Biochemist: The target is a carboxymuconolactone decarboxylase-like domain-containing protein from Pseudomonadota: MIRKLPGFNRLLSATLIGASVTSVAAPVDMTDRRARGEAALTQITGGPGQAVVDSLKDTAPELADWILSFAYGDVFARPGLDHCTRELATVAALTALGNAQPQLKVHIGGALNVGCTPEAVVDVILQMTVYAGFPSALNGITAAREVFAARGISVKS

The starting design is an 84-residue minibinder: SNEERNRILREWADEYFAEYKSTKKTIMKKLSKALKSGSSKDMRKYVALYREKMAMPEKGIRYYAEQLGETEDEIRAKYAKYLN

Backbone model:
């Protein structure tokens, strides 16, 4: 009557041992930027960032390639900032722009993924009142509340 | 009994989402190592594995919400410690 869903490791390990990613077998890796970008995007933004890139493949594949190779491969993978610091800078920029709510939510999630505290995320958004005004900061807080709610995170004052 | 059925389903759901969290943590460690080493082969391998594993939690949320007679939001809230 009831069924236990198969575990992740048993089903996927056997499949992946067999053949799943033969596309990476090329002897010369001419696409280090793209591979680095895919890895960094995955590490930082996880599934939401992958979904953005995947959504572009039929309409604007060049934009997907620029996001992966340039934004993540060349810029976000640079060693000068740790991932949390870099994501907080991104949250600040997107909050201040005020017109990028979907991408802002992806990067609020990204900040949490790489070890930023929810409190640090809120603090960065509040700082944007100084430079972008209260409407942009209020929208940023709304985006953060939505991401926190989806993750079961509660932030106290 | 319905009480015993639901107890079993909740145990299975807990195991399912705990395995997801553990597997995700392992993949991210390997991905970080691949980035530090510069191994494009390993980067592609663990990106592909992540894509496959990250598609599975929504299936579990839908299934256990249906089986327990709860909303998907209730399941997300109950197992949030494994999902984020």
């Amino acid at each position: 009557m009831i069924r236990k869903l198969p575990g992740f490791n048993r089903l996927l390990s056997a499949t992946l041992i067999g053949a799943s990613v033969t596309s990476v077998a090329a002897p010369v890796d001419m696409t280090d930027r793209r591979a680095r970008g895919e890895a960094a995007l995955t590490q930082i933004t996880g599934g939401p960032g992958q979904a953005v890139v995947d959504s572009l493949k039929d309409t604007a594949p060049e934009l997907a390639d620029w996001i992966l190779s340039f934004a993540y491969g060349d810029v976000f993978a640079r060693p000068g900032l740790d991932h949390c610091t870099r994501e907080l800078a991104t949250v600040a920029a997107l909050t201040a722009l005020g017109n990028a709510q979907p991408q802002l939510k992806v990067h609020i999630g990204g900040a949490l993924n790489v070890g930023c505290t929810p409190e640090a995320v809120v603090d960065v958004i509040l700082q944007m009142t100084v430079y972008a005004g209260f409407p942009s900061a209020l929208n940023g807080i709304t985006a953060a509340r939505e991401v926190f709610a989806a993750r079961g995170i509660s932030v106290k004052s | 009994s319905n009480e015993e059925r639901n107890r079993i389903l909740r145990e299975w759901a807990d195991e399912y989402f705990a395995e997801y969290k553990s597997t995700k943590k392992t993949i991210m460690k390997k991905l970080s190592k691949a980035l530090k080493s510069g191994s494009s082969k390993d980067m592609r391998k663990y990106v592909a594995l992540y894509r496959e594993k990250m598609a599975m939690p929504e299936k579990g949320i839908r299934y256990y919400a249906e089986q327990l007679g709860e909303t998907e939001d209730e399941i997300r809230a109950k197992y949030a410690k494994y999902l984020n």

Where do they meet?

Structural biologist: In two areas. Binder helices 1 and 2 lie against a mostly helical stretch of the target, from Asp32 to Asp54. They also touch the target's N-terminal segment, including Ile2, Lys4 and Phe8. All structures and outcomes here come from computed predictions, with nothing measured.

Biochemist: Binder Glu52, in helix 2, has no stable contact with the target. Could swapping glutamate 52 to isoleucine cost the binder some of its grip?

Structural biologist: Yes, the predicted grip loosens greatly, and the binder can't be placed reliably. No lost contact explains this, though replacing a charge with a β-branched hydrophobe may unsettle the helix.

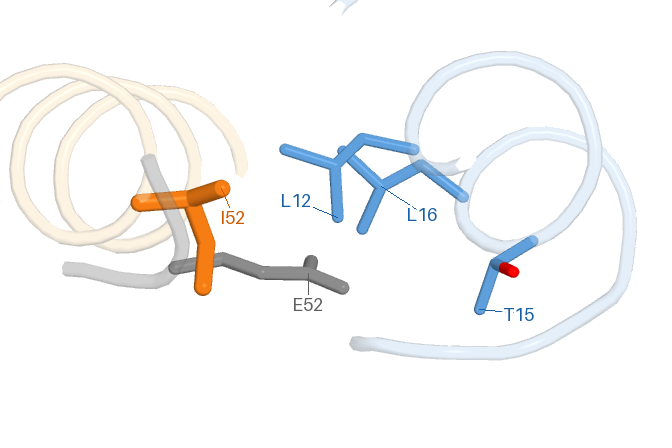
Glutamate 52 (old side chain, gray) to isoleucine (new, orange), overlaid on the earlier pose, with target Leu12, Thr15 and Leu16 in blue. The close-ups each come from a single predicted structure, whose polar contacts are dashed; the description keeps to bonds found in a majority of the models.

Biochemist: Ala80, in binder helix 3, just grazes target Arg151 and Gly152. Would binding be better or worse after changing alanine 80 to aspartate?

Structural biologist: Neither, it is predicted to be similar. Aspartate brushes the same residues and forms no salt bridge with the arginine, so its charge seems to add little. Elsewhere, binder Glu19 gains packing against target Asn9.

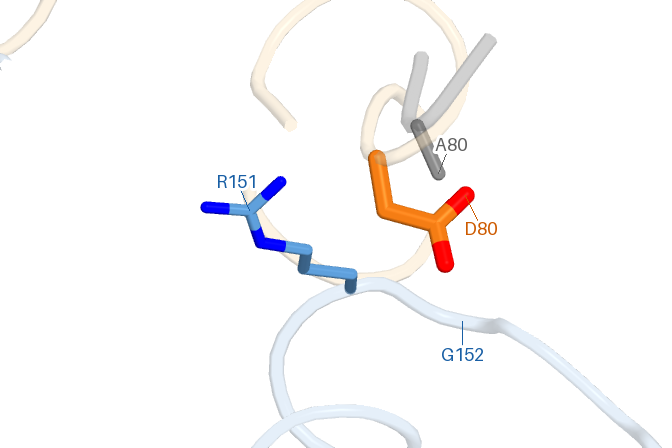
Alanine 80 to aspartate, with target Arg151 and Gly152.

Biochemist: Ser40, in binder helix 2, hydrogen-bonds to target Asp32. Would the serine 40 to arginine variant bind any differently?

Structural biologist: Yes, more weakly, by prediction. Arginine makes a salt bridge with Asp32 and touches target Ala35, but binder Tyr16 and Tyr20 lose target Phe8, and binder Leu31 loses target Gln43. Those losses may outweigh the new charge pair.

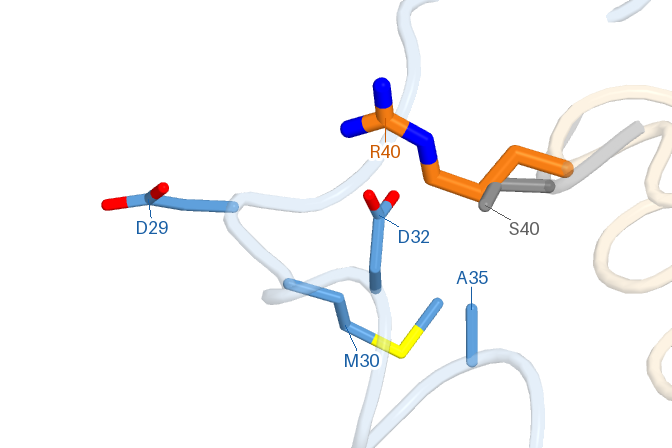
Serine 40 to arginine, with target Asp29, Met30, Asp32 and Ala35.

Biochemist: Binder Arg51, in helix 2, rests against target Gln50 and forms a salt bridge with Asp54. Will the target be held less tightly after swapping arginine 51 to leucine?

Structural biologist: Yes, far less tightly in the prediction, with no dependable bound arrangement. Leucine is shorter and uncharged, so losing the salt bridge is a likely cause.

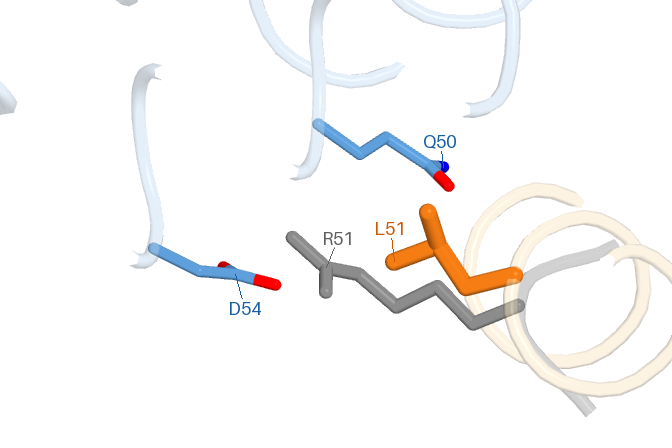
Arginine 51 to leucine, overlaid on the earlier pose, with target Gln50 and Asp54.

Biochemist: Lys41, also in binder helix 2, has no regular partner on the target. Could changing lysine 41 to tryptophan loosen the grip?

Structural biologist: Yes, the computed grip loosens sharply, and the binder's position becomes uncertain. The contacts don't explain why.

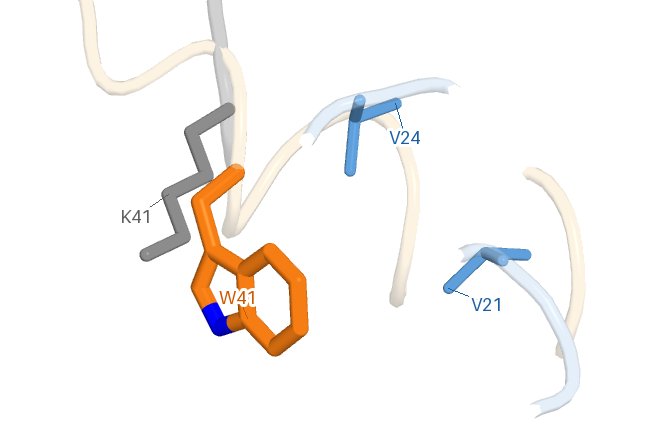
Lysine 41 to tryptophan, overlaid on the earlier pose, with target Val21 and Val24.

Biochemist: One turn along, binder Arg44 leans on target Ala35. Is binding better or worse with arginine 44 to tryptophan?

Structural biologist: Worse, the prediction suggests. No trustworthy pose emerges, so I can only infer that a flexible, positive side chain suits this spot near target Asp32 better than a bulky ring. The starting design remains the current lead.

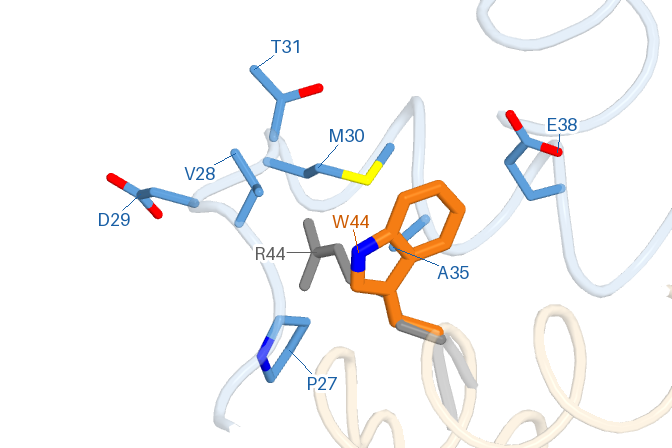
Arginine 44 to tryptophan, with target Pro27 through Thr31, Ala35 and Glu38.

Biochemist: Back to binder Ala80 and its glancing contact with target Arg151 and Gly152. Would swapping alanine 80 to isoleucine make it bind any differently?

Structural biologist: Yes, it is predicted to bind more strongly. Isoleucine settles against Arg151, and binder Leu35 gains contact with target Gln43. Since aspartate makes no difference here, the benefit probably comes from nonpolar packing along the arginine's side chain. This variant becomes the current lead.

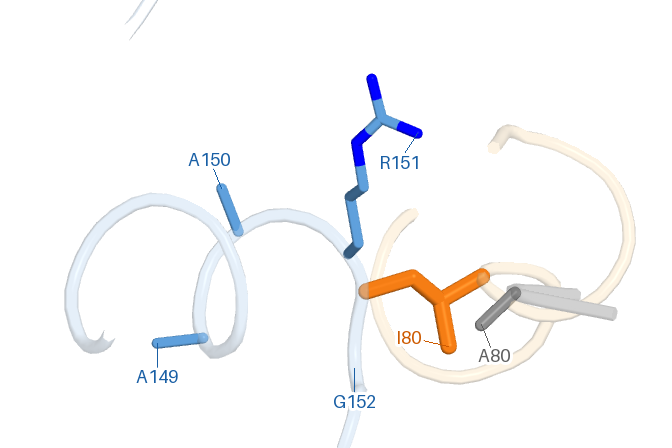
Alanine 80 to isoleucine, with target Ala149, Ala150, Arg151 and Gly152.

Biochemist: Trp12, in binder helix 1, lies against target Ile2, Arg3 and Lys4. Will the target be bound less tightly after changing tryptophan 12 to glutamine?

Structural biologist: No, more tightly, as modelled. Glutamine has no lasting target contact, and the binder shifts. Its Glu19 loses both packing and a backbone hydrogen bond with target Phe8, and its Leu35 leaves target Gln43. Lost contacts don't explain a gain, but perhaps tryptophan favors a less suitable arrangement with the target's N-terminus. Gln12 joins Ile80 in the current lead.

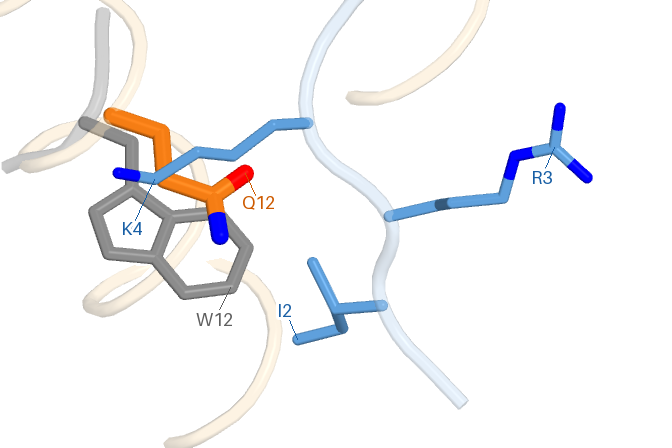
Tryptophan 12 to glutamine, with target Ile2, Arg3 and Lys4.

Biochemist: Binder Ile8, in helix 1, touches target Ile2 in the starting design but has no steady partner now. Could swapping isoleucine 8 to valine cost any grip?

Structural biologist: No, the predicted grip stays about as before. The pose moves, but valine doesn't engage the target either, so the missing methyl group probably matters little. Ile8 stays.

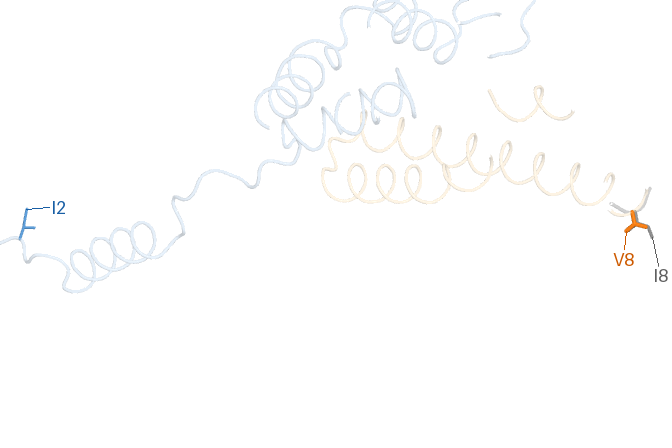
Isoleucine 8 to valine, with target Ile2.

Biochemist: Met28, further along binder helix 1, nestles against target Thr42 and Gln43. Would the methionine 28 to phenylalanine variant bind better or worse?

Structural biologist: Worse, according to the prediction. Phenylalanine keeps Thr42 but loses Gln43. Flexible methionine can presumably follow the target helix's surface where a rigid ring cannot.

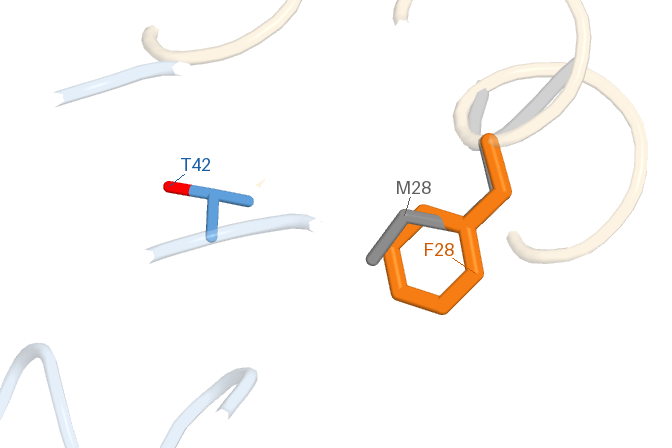
Methionine 28 to phenylalanine, with the old binder overlaid on the new pose beside target Thr42.

Biochemist: Binder Lys53, in helix 2, makes no consistent target contact in the current lead. Would changing lysine 53 to isoleucine alter binding?

Structural biologist: No, predicted binding is essentially the same. The binder repositions and Ile53 meets target Phe8. Binder Tyr16 and Glu19 reach target Gly7, and Glu19 hydrogen-bonds to the Phe8 backbone. However, binder Met28 loses target Thr42, so the changes may cancel. The swap isn't kept.

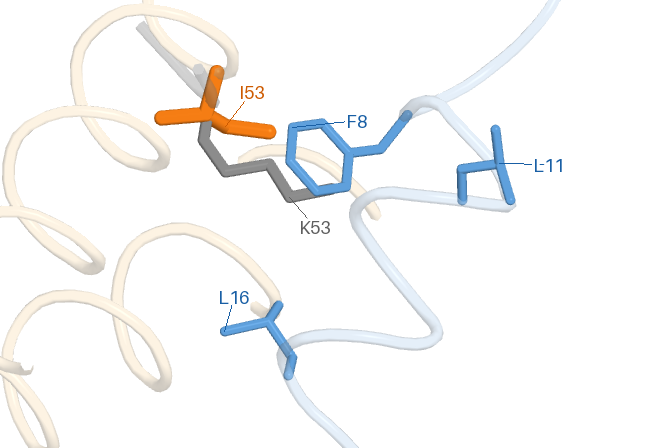
Lysine 53 to isoleucine, with target Phe8, Leu11 and Leu16.

Biochemist: Tyr64, late in binder helix 2, also lacks a stable target partner. Will the hold be weaker after swapping tyrosine 64 to asparagine?

Structural biologist: No, it is expected to be about equally tight. Asparagine finds no partner either, which suggests this position contributes little to the interface.

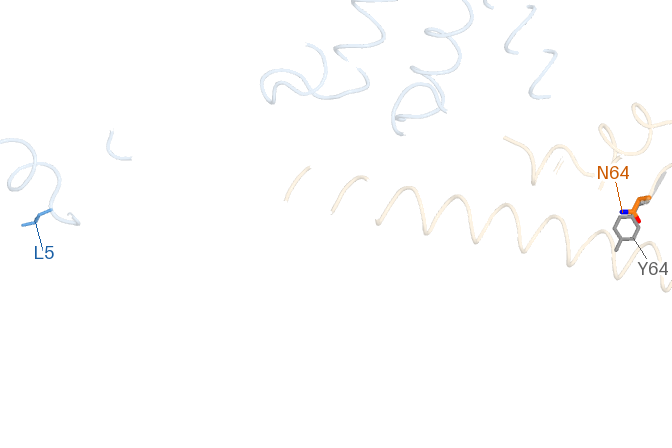
Tyrosine 64 to asparagine, with target Leu5.

Biochemist: Glu19, in binder helix 1, no longer holds the target steadily in the current lead. Could changing glutamate 19 to methionine weaken the grip?

Structural biologist: No, the modelled grip is much as before. Methionine reaches target Leu11 and Leu12, a reasonable hydrophobic match, yet packing on this segment seems to bring little.

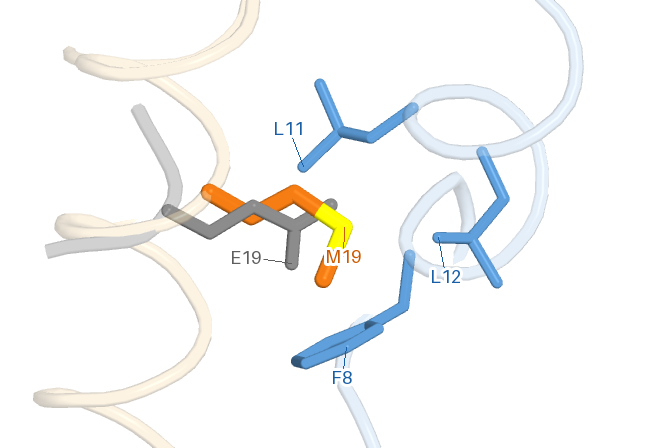
Glutamate 19 to methionine, with target Phe8, Leu11 and Leu12.

Biochemist: Binder Lys53 is still without a firm contact. Would binding be better or worse with lysine 53 to leucine?

Structural biologist: Neither, the prediction is similar. The pose shifts, and binder Leu53 and Met56 both touch target Phe8. As with isoleucine, contact with that ring appears insufficient to help.

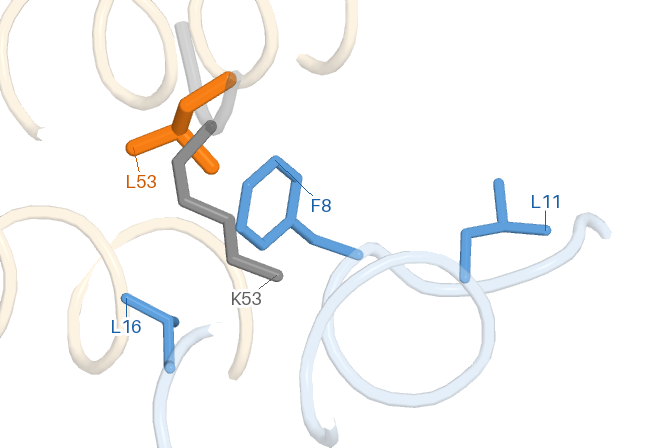
Lysine 53 to leucine, with target Phe8, Leu11 and Leu16.

Biochemist: Leu49, in binder helix 2, has no persistent target contact. Would the leucine 49 to alanine variant bind differently from the current lead?

Structural biologist: No, essentially no differently, as computed. Alanine doesn't engage the target, though binder Leu35 regains target Gln43. Both leucine and alanine suit helices, which may explain the tolerance. The current lead still carries only Gln12 and Ile80 as changes.

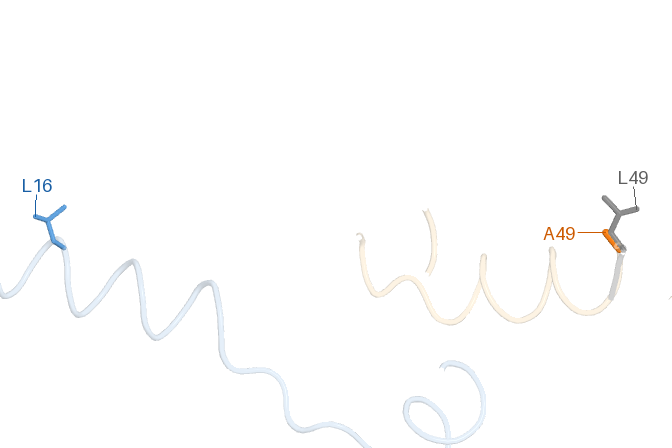
Leucine 49 to alanine, with target Leu16.

Biochemist: Met54, in binder helix 2, only skims target Gly47. Will the target be bound less tightly after swapping methionine 54 to lysine?

Structural biologist: No, more tightly, by prediction. Lysine hydrogen-bonds to target Gln50, and binder Ser40 gains packing against target Asp32. Lysine is long and flexible like methionine, but its amino group can donate a hydrogen bond, which probably suits this polar patch. The swap is kept.

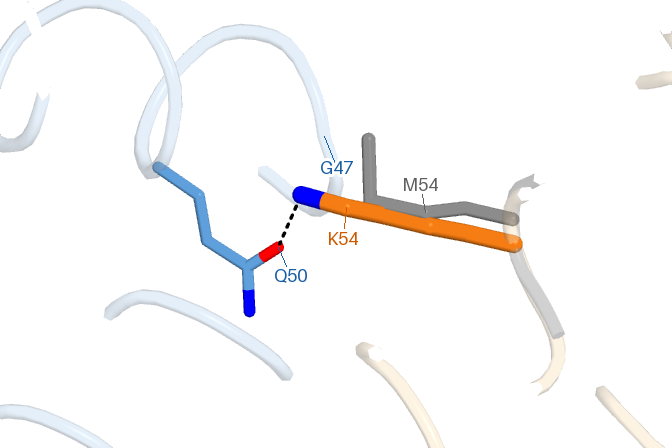
Methionine 54 to lysine, with target Gly47 and Gln50.

Biochemist: Which design comes out best overall?

Structural biologist: The one combining tryptophan 12 to glutamine, methionine 54 to lysine and alanine 80 to isoleucine. It is predicted to bind far better than the starting design, and its interface is modelled with confidence. Its sequence is: SNEERNRILREQADEYFAEYKSTKKTIMKKLSKALKSGSSKDMRKYVALYREKKAMPEKGIRYYAEQLGETEDEIRAKYIKYLN

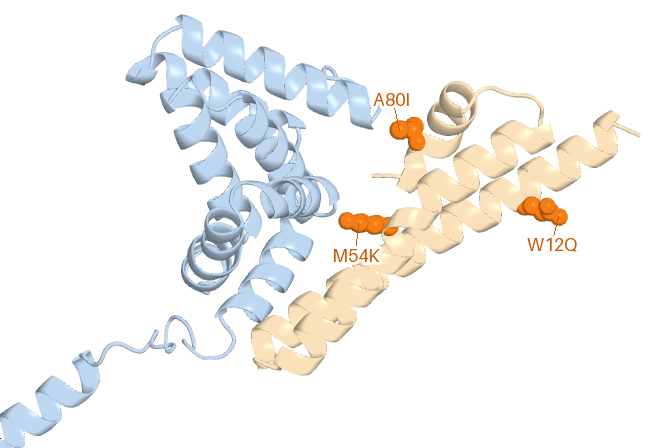
The whole final complex, with the target pale blue, the binder pale orange and side chains that differ from the start as orange spheres.

Biochemist: So what does this target want from a binder?

Structural biologist: The predictions favor a hydrophobic face against target Ala35 through Gln43, supplied by binder Met28, Leu31, Leu35, Met43 and Val47. Binder Tyr50 extends it over target Thr42, Gly46 and Gln50 and hydrogen-bonds to the Gly47 backbone.

Around that face, they favor matched polar groups. Binder Ser32 and Ser40 hydrogen-bond to target Gln43 and Asp32, respectively. Binder Arg44 and Arg51 form salt bridges with target Asp32 and Asp54, and binder Lys54 hydrogen-bonds to target Gln50. Against target Arg151, they prefer nonpolar bulk at binder position 80 to an opposite charge, while binder Asn84 bonds to that arginine's backbone.

They disfavor phenylalanine at binder position 28, arginine at 40, tryptophan at 44 and leucine at 51. Hydrophobic replacements for binder Lys41 and Glu52 also fare badly, so a position without target contacts isn't automatically free to change.

Extra packing on the target's N-terminal segment brings no predicted gain, and glutamine at binder position 12 does better than the tryptophan that touches it. What the predictions favor is close packing and polar pairing on the target's helical surface.